Interviewer: The target is a winged helix-turn-helix transcriptional regulator from Actinomycetes, possibly just one domain of it.

Target sequence: MVVGDRALIVCVSADVAVRERLMRQLDPGGVVLLCADLDELREILFPAQGSVLPGGPPEGLLVDQVGFKATWRGRTLPLTRLELRMLGCLAERSQEVWTYQALFTAVWDGVYLGDSAILHSAMKRLRGKLRATADGLEVETVRGIGYRLAVRL

Starting minibinder: SNNEALFILSPKYVDKEIDSLEKGLKKAKKKVGDNPDYSELLKKIEKYFKKVRKNKKEFLKPGKRIELLKQFVSMQMFFQRILN

Computed backbone of the complex, before any changes:
Amino acid sequence: MVVGDRALIVCVSADVAVRERLMRQLDPGGVVLLCADLDELREILFPAQGSVLPGGPPEGLLVDQVGFKATWRGRTLPLTRLELRMLGCLAERSQEVWTYQALFTAVWDGVYLGDSAILHSAMKRLRGKLRATADGLEVETVRGIGYRLAVRL
Amino acid sequence: SNNEALFILSPKYVDKEIDSLEKGLKKAKKKVGDNPDYSELLKKIEKYFKKVRKNKKEFLKPGKRIELLKQFVSMQMFFQRILN
């Protein structure tokens, strides 16, 4: 028998006894991951690409993801929840280029099925709103690589 | 939080894993309707489940099944965020 038919088993449970029982019952040569919650599992599967620092949000930009509100120089931005999440991600590392895949992962929880078209469409909508309501706040395209938040003038 | 999950990535169990994810997909589609931020991706997810069901041996090969796990976990979290 060629090795390669082994099961991959992942158990997510806060209950240590559940995880221990599964380990005793289901490890006949398979791979087993045991996590307390889905966020821990996600961090194992999608390690963070670098720190939240440096840079942080540009001065004048406030993004409140819990309150679903973003303001630029005191003016409320008319963003959908997804646009607000996208802007918040870009702002956290405003001095860096977010690759298409990294931004897709942060905004759509890593559901990436082969192209970035959905990201580009959402970015077009975000850009239109920033152009209309956020003088001096822009998203730059770095072609073939990704996006970066920029402040002009 | 009490988010429990069990993923068993093997030929015997992968259809059950997809069945569970499809319940979340149905709820997410109902919640978002035609919202363009989500609707095309949800359609692509539905096609992806069909592709996995038809090509289990390919998706469950060592090396490839970790990518399948990543997709399943991402989809679970994506659905949860839509529904919250």

Designer: The structures are models, so every effect on binding is a prediction rather than a measurement.

Interviewer: What does Phe78Arg do in the binder's fourth helix?

Designer: It is predicted to be harmful. Phe78 rests against the target's Trp108 and Val111, whereas the arginine variant yields no reliable model of the complex. A charge may suit that hydrophobic patch poorly. The starting design remains the current lead.

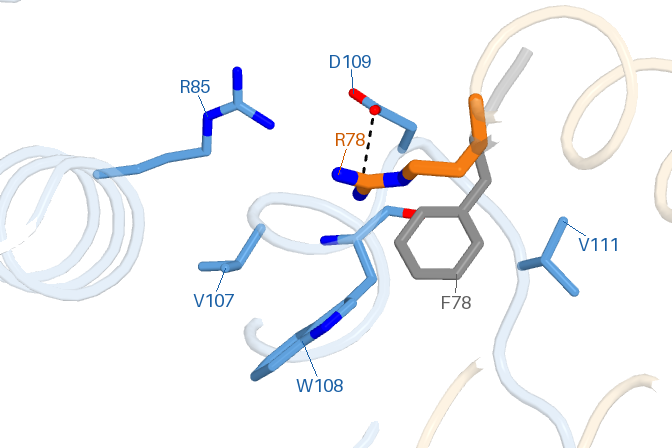
Phe78Arg near target Trp108, Asp109 and Val111, with the old side chain gray, the new one orange and target residues blue. In every panel, a dashed line is a polar contact in that particular model; the description keeps to bonds found in a majority of the models.

Interviewer: And Gln71Leu, in the same helix?

Designer: Predicted affinity increases greatly. Gln71 hydrogen-bonds to the backbone of target Tyr112, while leucine instead nestles against Val111 and Leu113 in that target loop. Covering those nonpolar side chains seems to outweigh losing both the hydrogen bond and binder Met75's contact with Leu113. This becomes the current lead.

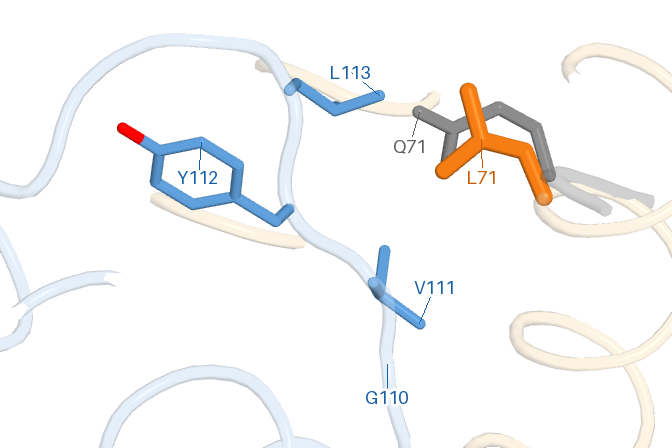
Gln71Leu beside target Val111, Tyr112 and Leu113.

Interviewer: What about Ser74Gly?

Designer: That is expected to enhance affinity, and it carries forward. Ser74 touches target Gly110 and Val111 and hydrogen-bonds to the Asp109 backbone, while glycine only grazes the loop. Binder Met77 now reaches Asp109, but binder Asp37 loses its backbone hydrogen bond with target Trp108, and Phe78 loses touch with Val111. Removing the side chain may ease crowding, though the contacts don't readily explain the gain.

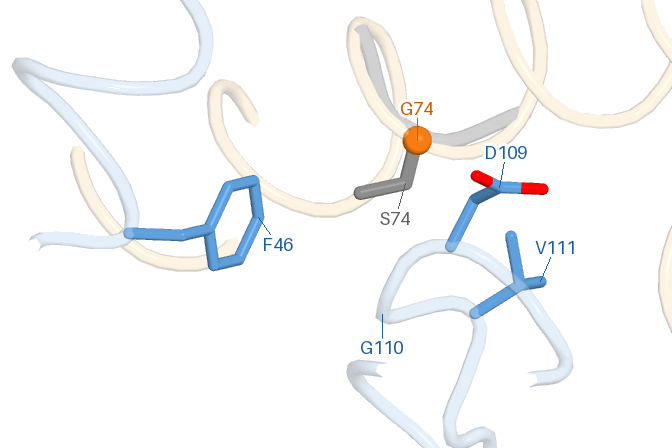
Ser74Gly with target Asp109, Gly110 and Val111.

Interviewer: How does Gln76Lys fare?

Designer: Predicted affinity is essentially unchanged. Glutamine only brushes target Leu38, and lysine finds no consistent partner, so little seems at stake. The current lead stays.

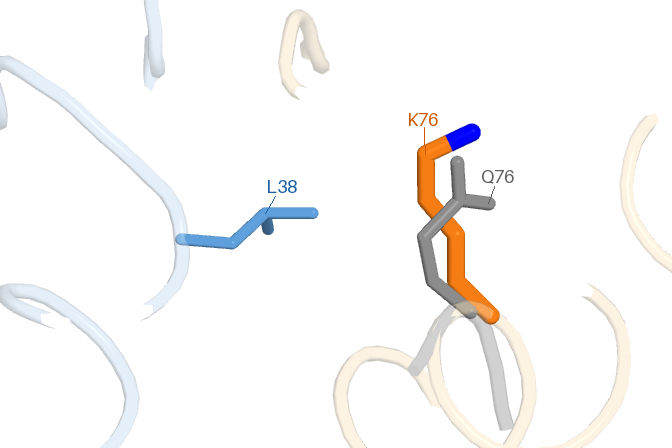
Gln76Lys near target Leu38.

Interviewer: Suppose Gly24Met, Arg65Ile and Met77Ile come together.

Designer: The set is predicted to be neutral and isn't kept. Position 24, in the binder's first helix, stays clear of the target. Ile65 retains arginine's contact with target Leu8 but cannot make its hydrogen bond to the Arg6 backbone. Ile77 meets target Arg42 and Asp109 as methionine does, and binder Asp37 regains its bond with Trp108. Individual gains and losses could be cancelling.

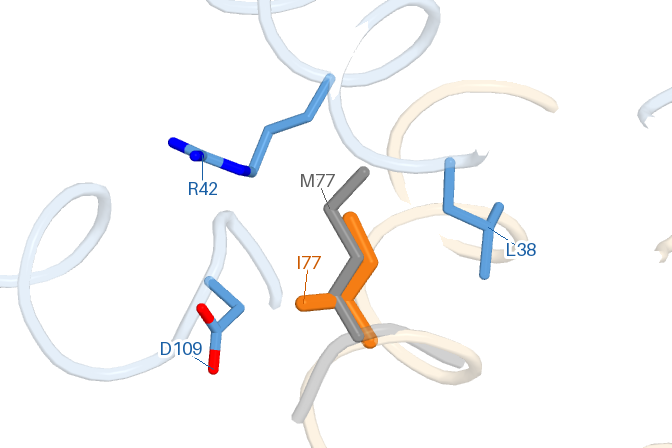
Met77Ile with target Leu38, Arg42 and Asp109.

Interviewer: What happens with Leu71Ile?

Designer: Predicted affinity decreases, so leucine stays. Leucine spans target Val111 and Leu113, but isoleucine reaches only Leu113. Both are hydrophobic, which suggests that shape matters: isoleucine branches closer to the backbone and may be unable to cover the same surface.

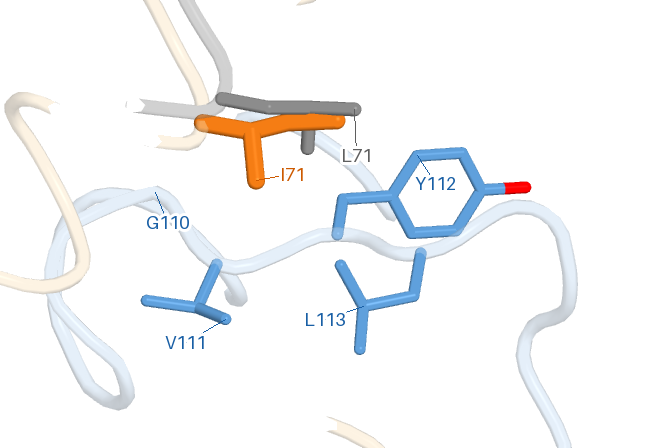
Leu71Ile beside target Val111 and Leu113.

Interviewer: And Tyr48Ser, in the binder's second helix?

Designer: It is expected to reduce affinity sharply. The tyrosine ring lies against target Leu113, which serine can scarcely reach. A small polar side chain probably leaves that hydrophobic surface uncovered. The current lead keeps Tyr48.

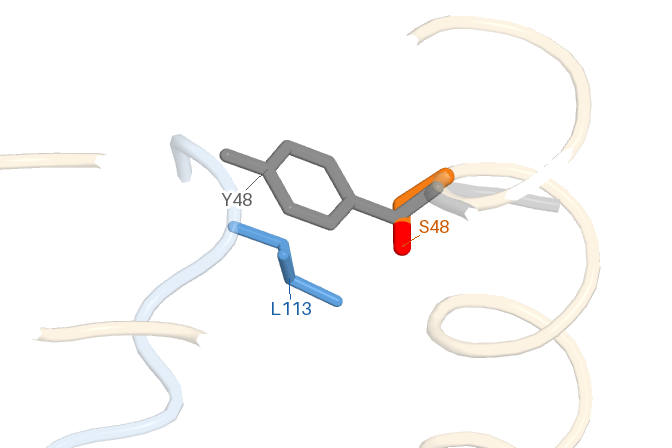
Tyr48Ser next to target Leu113.

Interviewer: What does Glu40Tyr do in that helix?

Designer: It makes no appreciable difference to predicted affinity. Glutamate skims target Ile118, and tyrosine makes fuller contact with it. A ring is a reasonable partner for isoleucine, but this added contact apparently counts for little, and Glu40 stays.

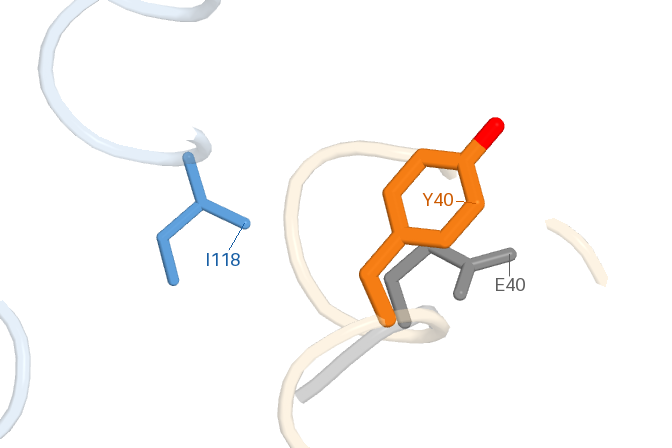
Glu40Tyr next to target Ile118.

Interviewer: How about Phe78Leu?

Designer: This substitution is predicted to be helpful and joins the current lead. Phenylalanine now touches target Trp108 and Asp109, and leucine keeps both while adding Val111. Elsewhere, binder Asp37 recovers its backbone hydrogen bond with Trp108, binder Tyr38 meets that tryptophan, and binder Leu41 reaches target Phe104. A smaller side chain that is still nonpolar may let the surrounding surfaces fit better.

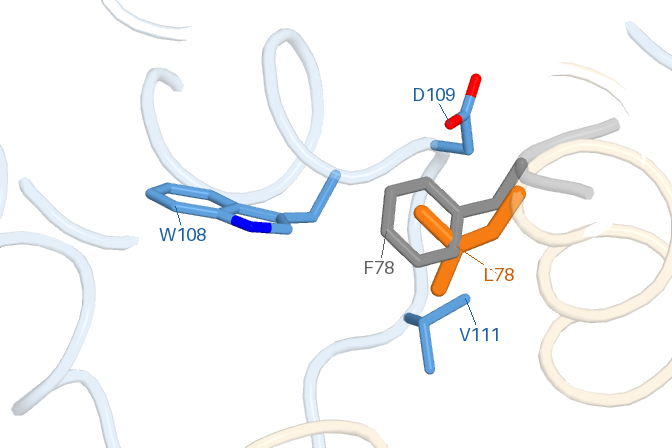
Phe78Leu with target Trp108, Asp109 and Val111.

Interviewer: What comes of combining Pro62Ala, Arg65Glu and Gln80Lys?

Designer: Predicted affinity holds steady, so none is adopted. In a binder loop, alanine trades proline's contact with target Gly4 for Arg6. Glu65 replaces arginine's hydrogen bonds to the Gly4 and Arg6 backbone with a salt bridge to Arg6, while still touching Leu8. Lys80 loses glutamine's faint contact with target Leu38, and binder Leu41 slips off target Ile118. The new charge pairing may merely offset the losses.

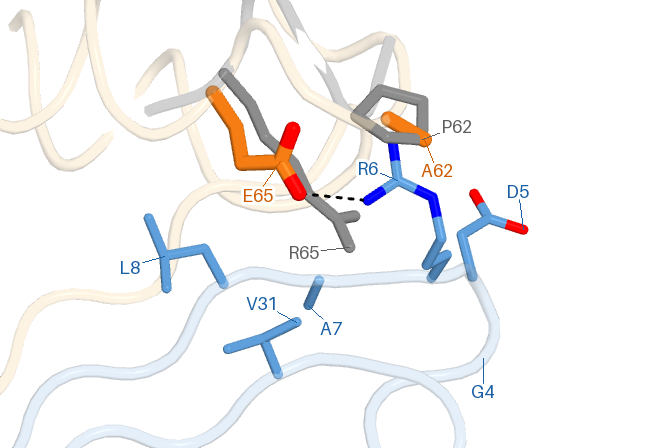
Arg65Glu and Pro62Ala near target Gly4, Arg6 and Leu8.

Interviewer: And Gln76Met?

Designer: It is predicted to be harmless, but no help. Methionine sits more fully against target Leu38 than glutamine does, while binder Lys44 fits less closely against target Asp115. As with lysine, position 76 looks tolerant. The current lead is unchanged.

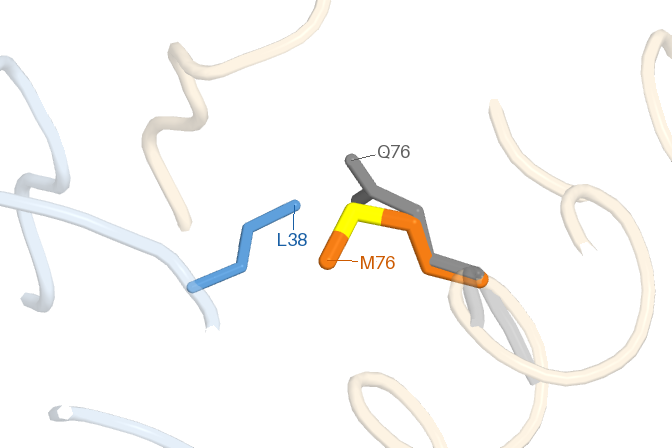
Gln76Met near target Leu38.

Interviewer: What about Glu4Gln, near the binder's N-terminus?

Designer: No real shift in affinity is expected. Both side chains touch target Ser13 and hydrogen-bond to it, so that interaction doesn't appear to need a charge. Glu4 stays.

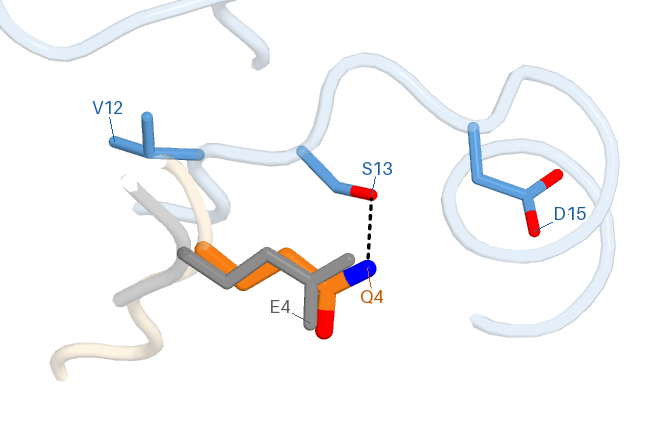
Glu4Gln beside target Val12, Ser13 and Asp15.

Interviewer: Back in the second helix, what does Ile45Ala do?

Designer: Predicted affinity decreases. Isoleucine presses against target Val111, whereas alanine loses it and only grazes Leu113. Binder Lys44 and Met75 pick up Leu113, but Lys44 loosens against Asp115, and binder Leu41 leaves target Phe104. Alanine is probably too short to fill this hydrophobic space, so Ile45 is retained.

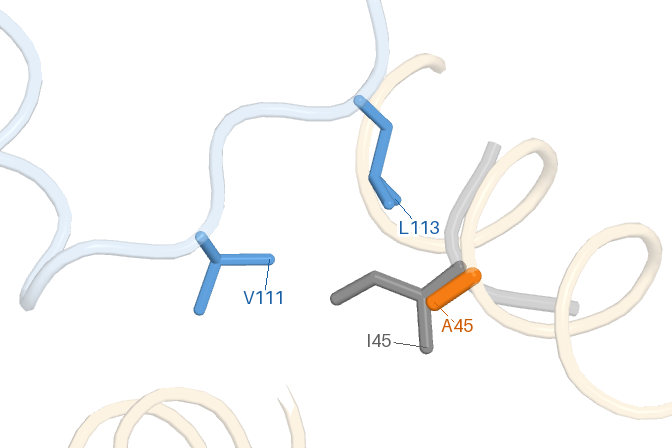
Ile45Ala with target Val111 and Leu113.

Interviewer: Now take Ser10Leu, Asp37Glu and Gln76Lys together.

Designer: The combination is expected to enhance affinity and becomes the current lead. Leu10, just past the binder's strand, touches target Ala7 as serine does. Glu37, in a binder loop, keeps aspartate's interactions with target Thr80, Leu82 and Trp108 and lies closer against Thr80, but loses the salt bridge to Arg125 and approaches the like-charged Glu83. Lys76 now rests against target Leu38. Lysine alone is neutral in the earlier design, but this variant can't apportion the credit.

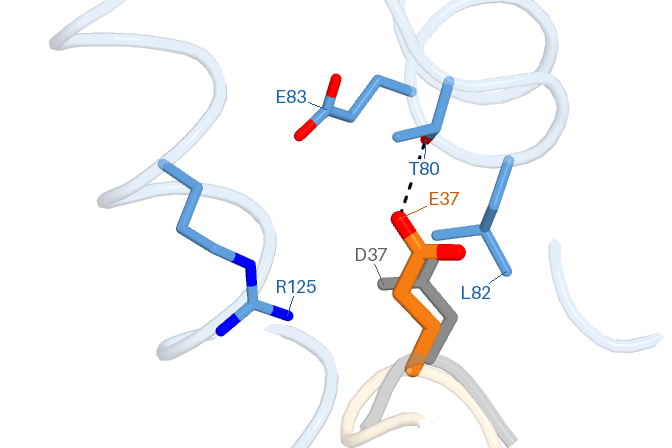
Asp37Glu with target Thr80, Leu82, Glu83 and Arg125.

Interviewer: How does Phe7Tyr fare in the binder's strand?

Designer: Predicted affinity stays about the same. Either residue lies against target Val10 and pairs with it backbone to backbone. The added hydroxyl finds no evident partner, and the current lead keeps Phe7.

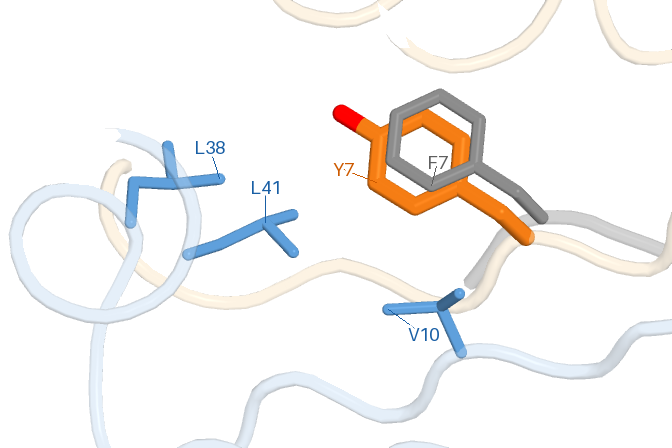
Phe7Tyr with target Val10, Leu38 and Leu41.

Interviewer: What if Leu78Phe restores the original residue?

Designer: That is predicted to be harmful, so leucine stays. Phenylalanine keeps target Trp108 and Asp109 but misses Val111. Binder Glu37 gains a salt bridge to Arg125 yet loses its backbone bond with Trp108, and binder Tyr38 leaves both Leu82 and Trp108. Binder Arg81 also nears the like-charged target Arg42. Again, the ring seems to disturb the fit around the tryptophan.

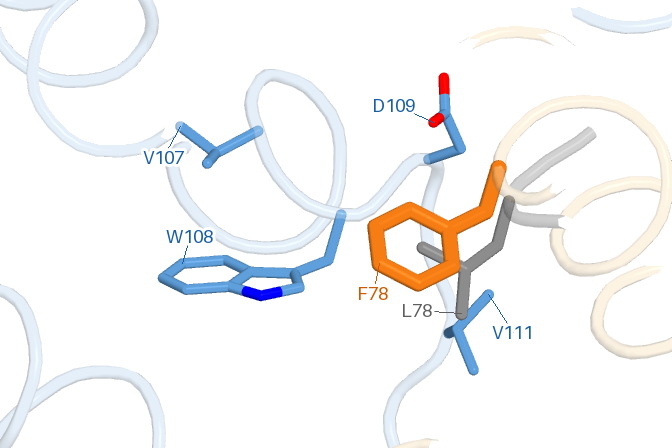
Leu78Phe with target Trp108, Asp109 and Val111.

Interviewer: And the reversion Leu10Ser?

Designer: It is expected to reduce affinity. Both residues touch target Ala7, and with serine, binder Leu41 even gains target Val111, so the contacts don't explain the drop. Leucine may simply cover more nonpolar surface. Because it is changed alone here, Leu10 looks like a contributor to the earlier combination's gain, and it stays.

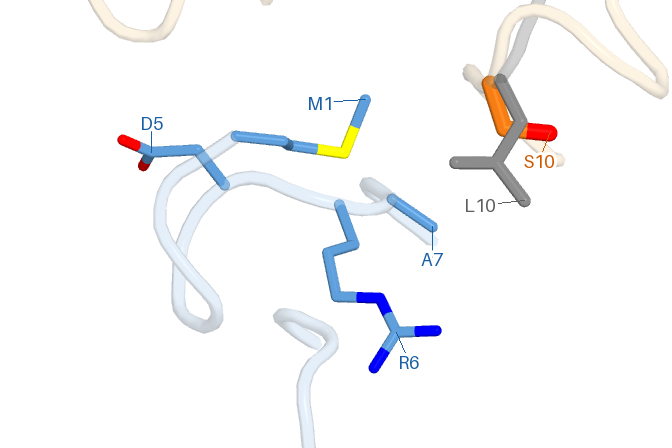
Leu10Ser near target Asp5, Arg6 and Ala7.

Interviewer: Which design comes out best overall?

Designer: The current lead, carrying Ser10Leu, Asp37Glu, Gln71Leu, Ser74Gly, Gln76Lys and Phe78Leu. Its predicted affinity is much higher than the starting design's, and its interface is modelled with confidence.

Final sequence: SNNEALFILLPKYVDKEIDSLEKGLKKAKKKVGDNPEYSELLKKIEKYFKKVRKNKKEFLKPGKRIELLKLFVGMKMLFQRILN

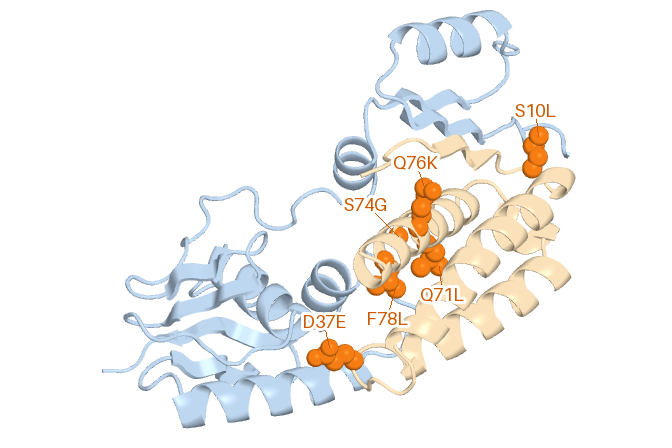
The whole final complex, with the target pale blue, the binder pale orange and side chains that differ from the start as orange spheres.

Interviewer: So what does this target want from a binder?

Designer: Above all, the predictions favor well-fitted hydrophobic cover for the target's Trp108, Val111 and Leu113. On the binder, that means leucine at 71 and 78, a large side chain such as tyrosine at 48, and isoleucine at 45. They also favor glycine over serine at 74, and leucine over serine at 10.

Around that core, the models keep binder Ala5, Phe7 and Leu9 paired by their backbones with target Val12, Val10 and Leu8. Binder Leu69 and Val73 meet target Leu45, and salt bridges join binder Lys44 to Asp115 and binder Arg81 to Asp109, though no substitution probes those side chains. Binder positions 4, 40 and 76 tolerate the alternatives tried, as does tyrosine at 7.

The predictions argue against arginine or phenylalanine at 78, glutamine or isoleucine at 71, and trimming 45 or 48 to a small residue. Added nonpolar contact with target Leu38 or Ile118 is expected to bring little by itself.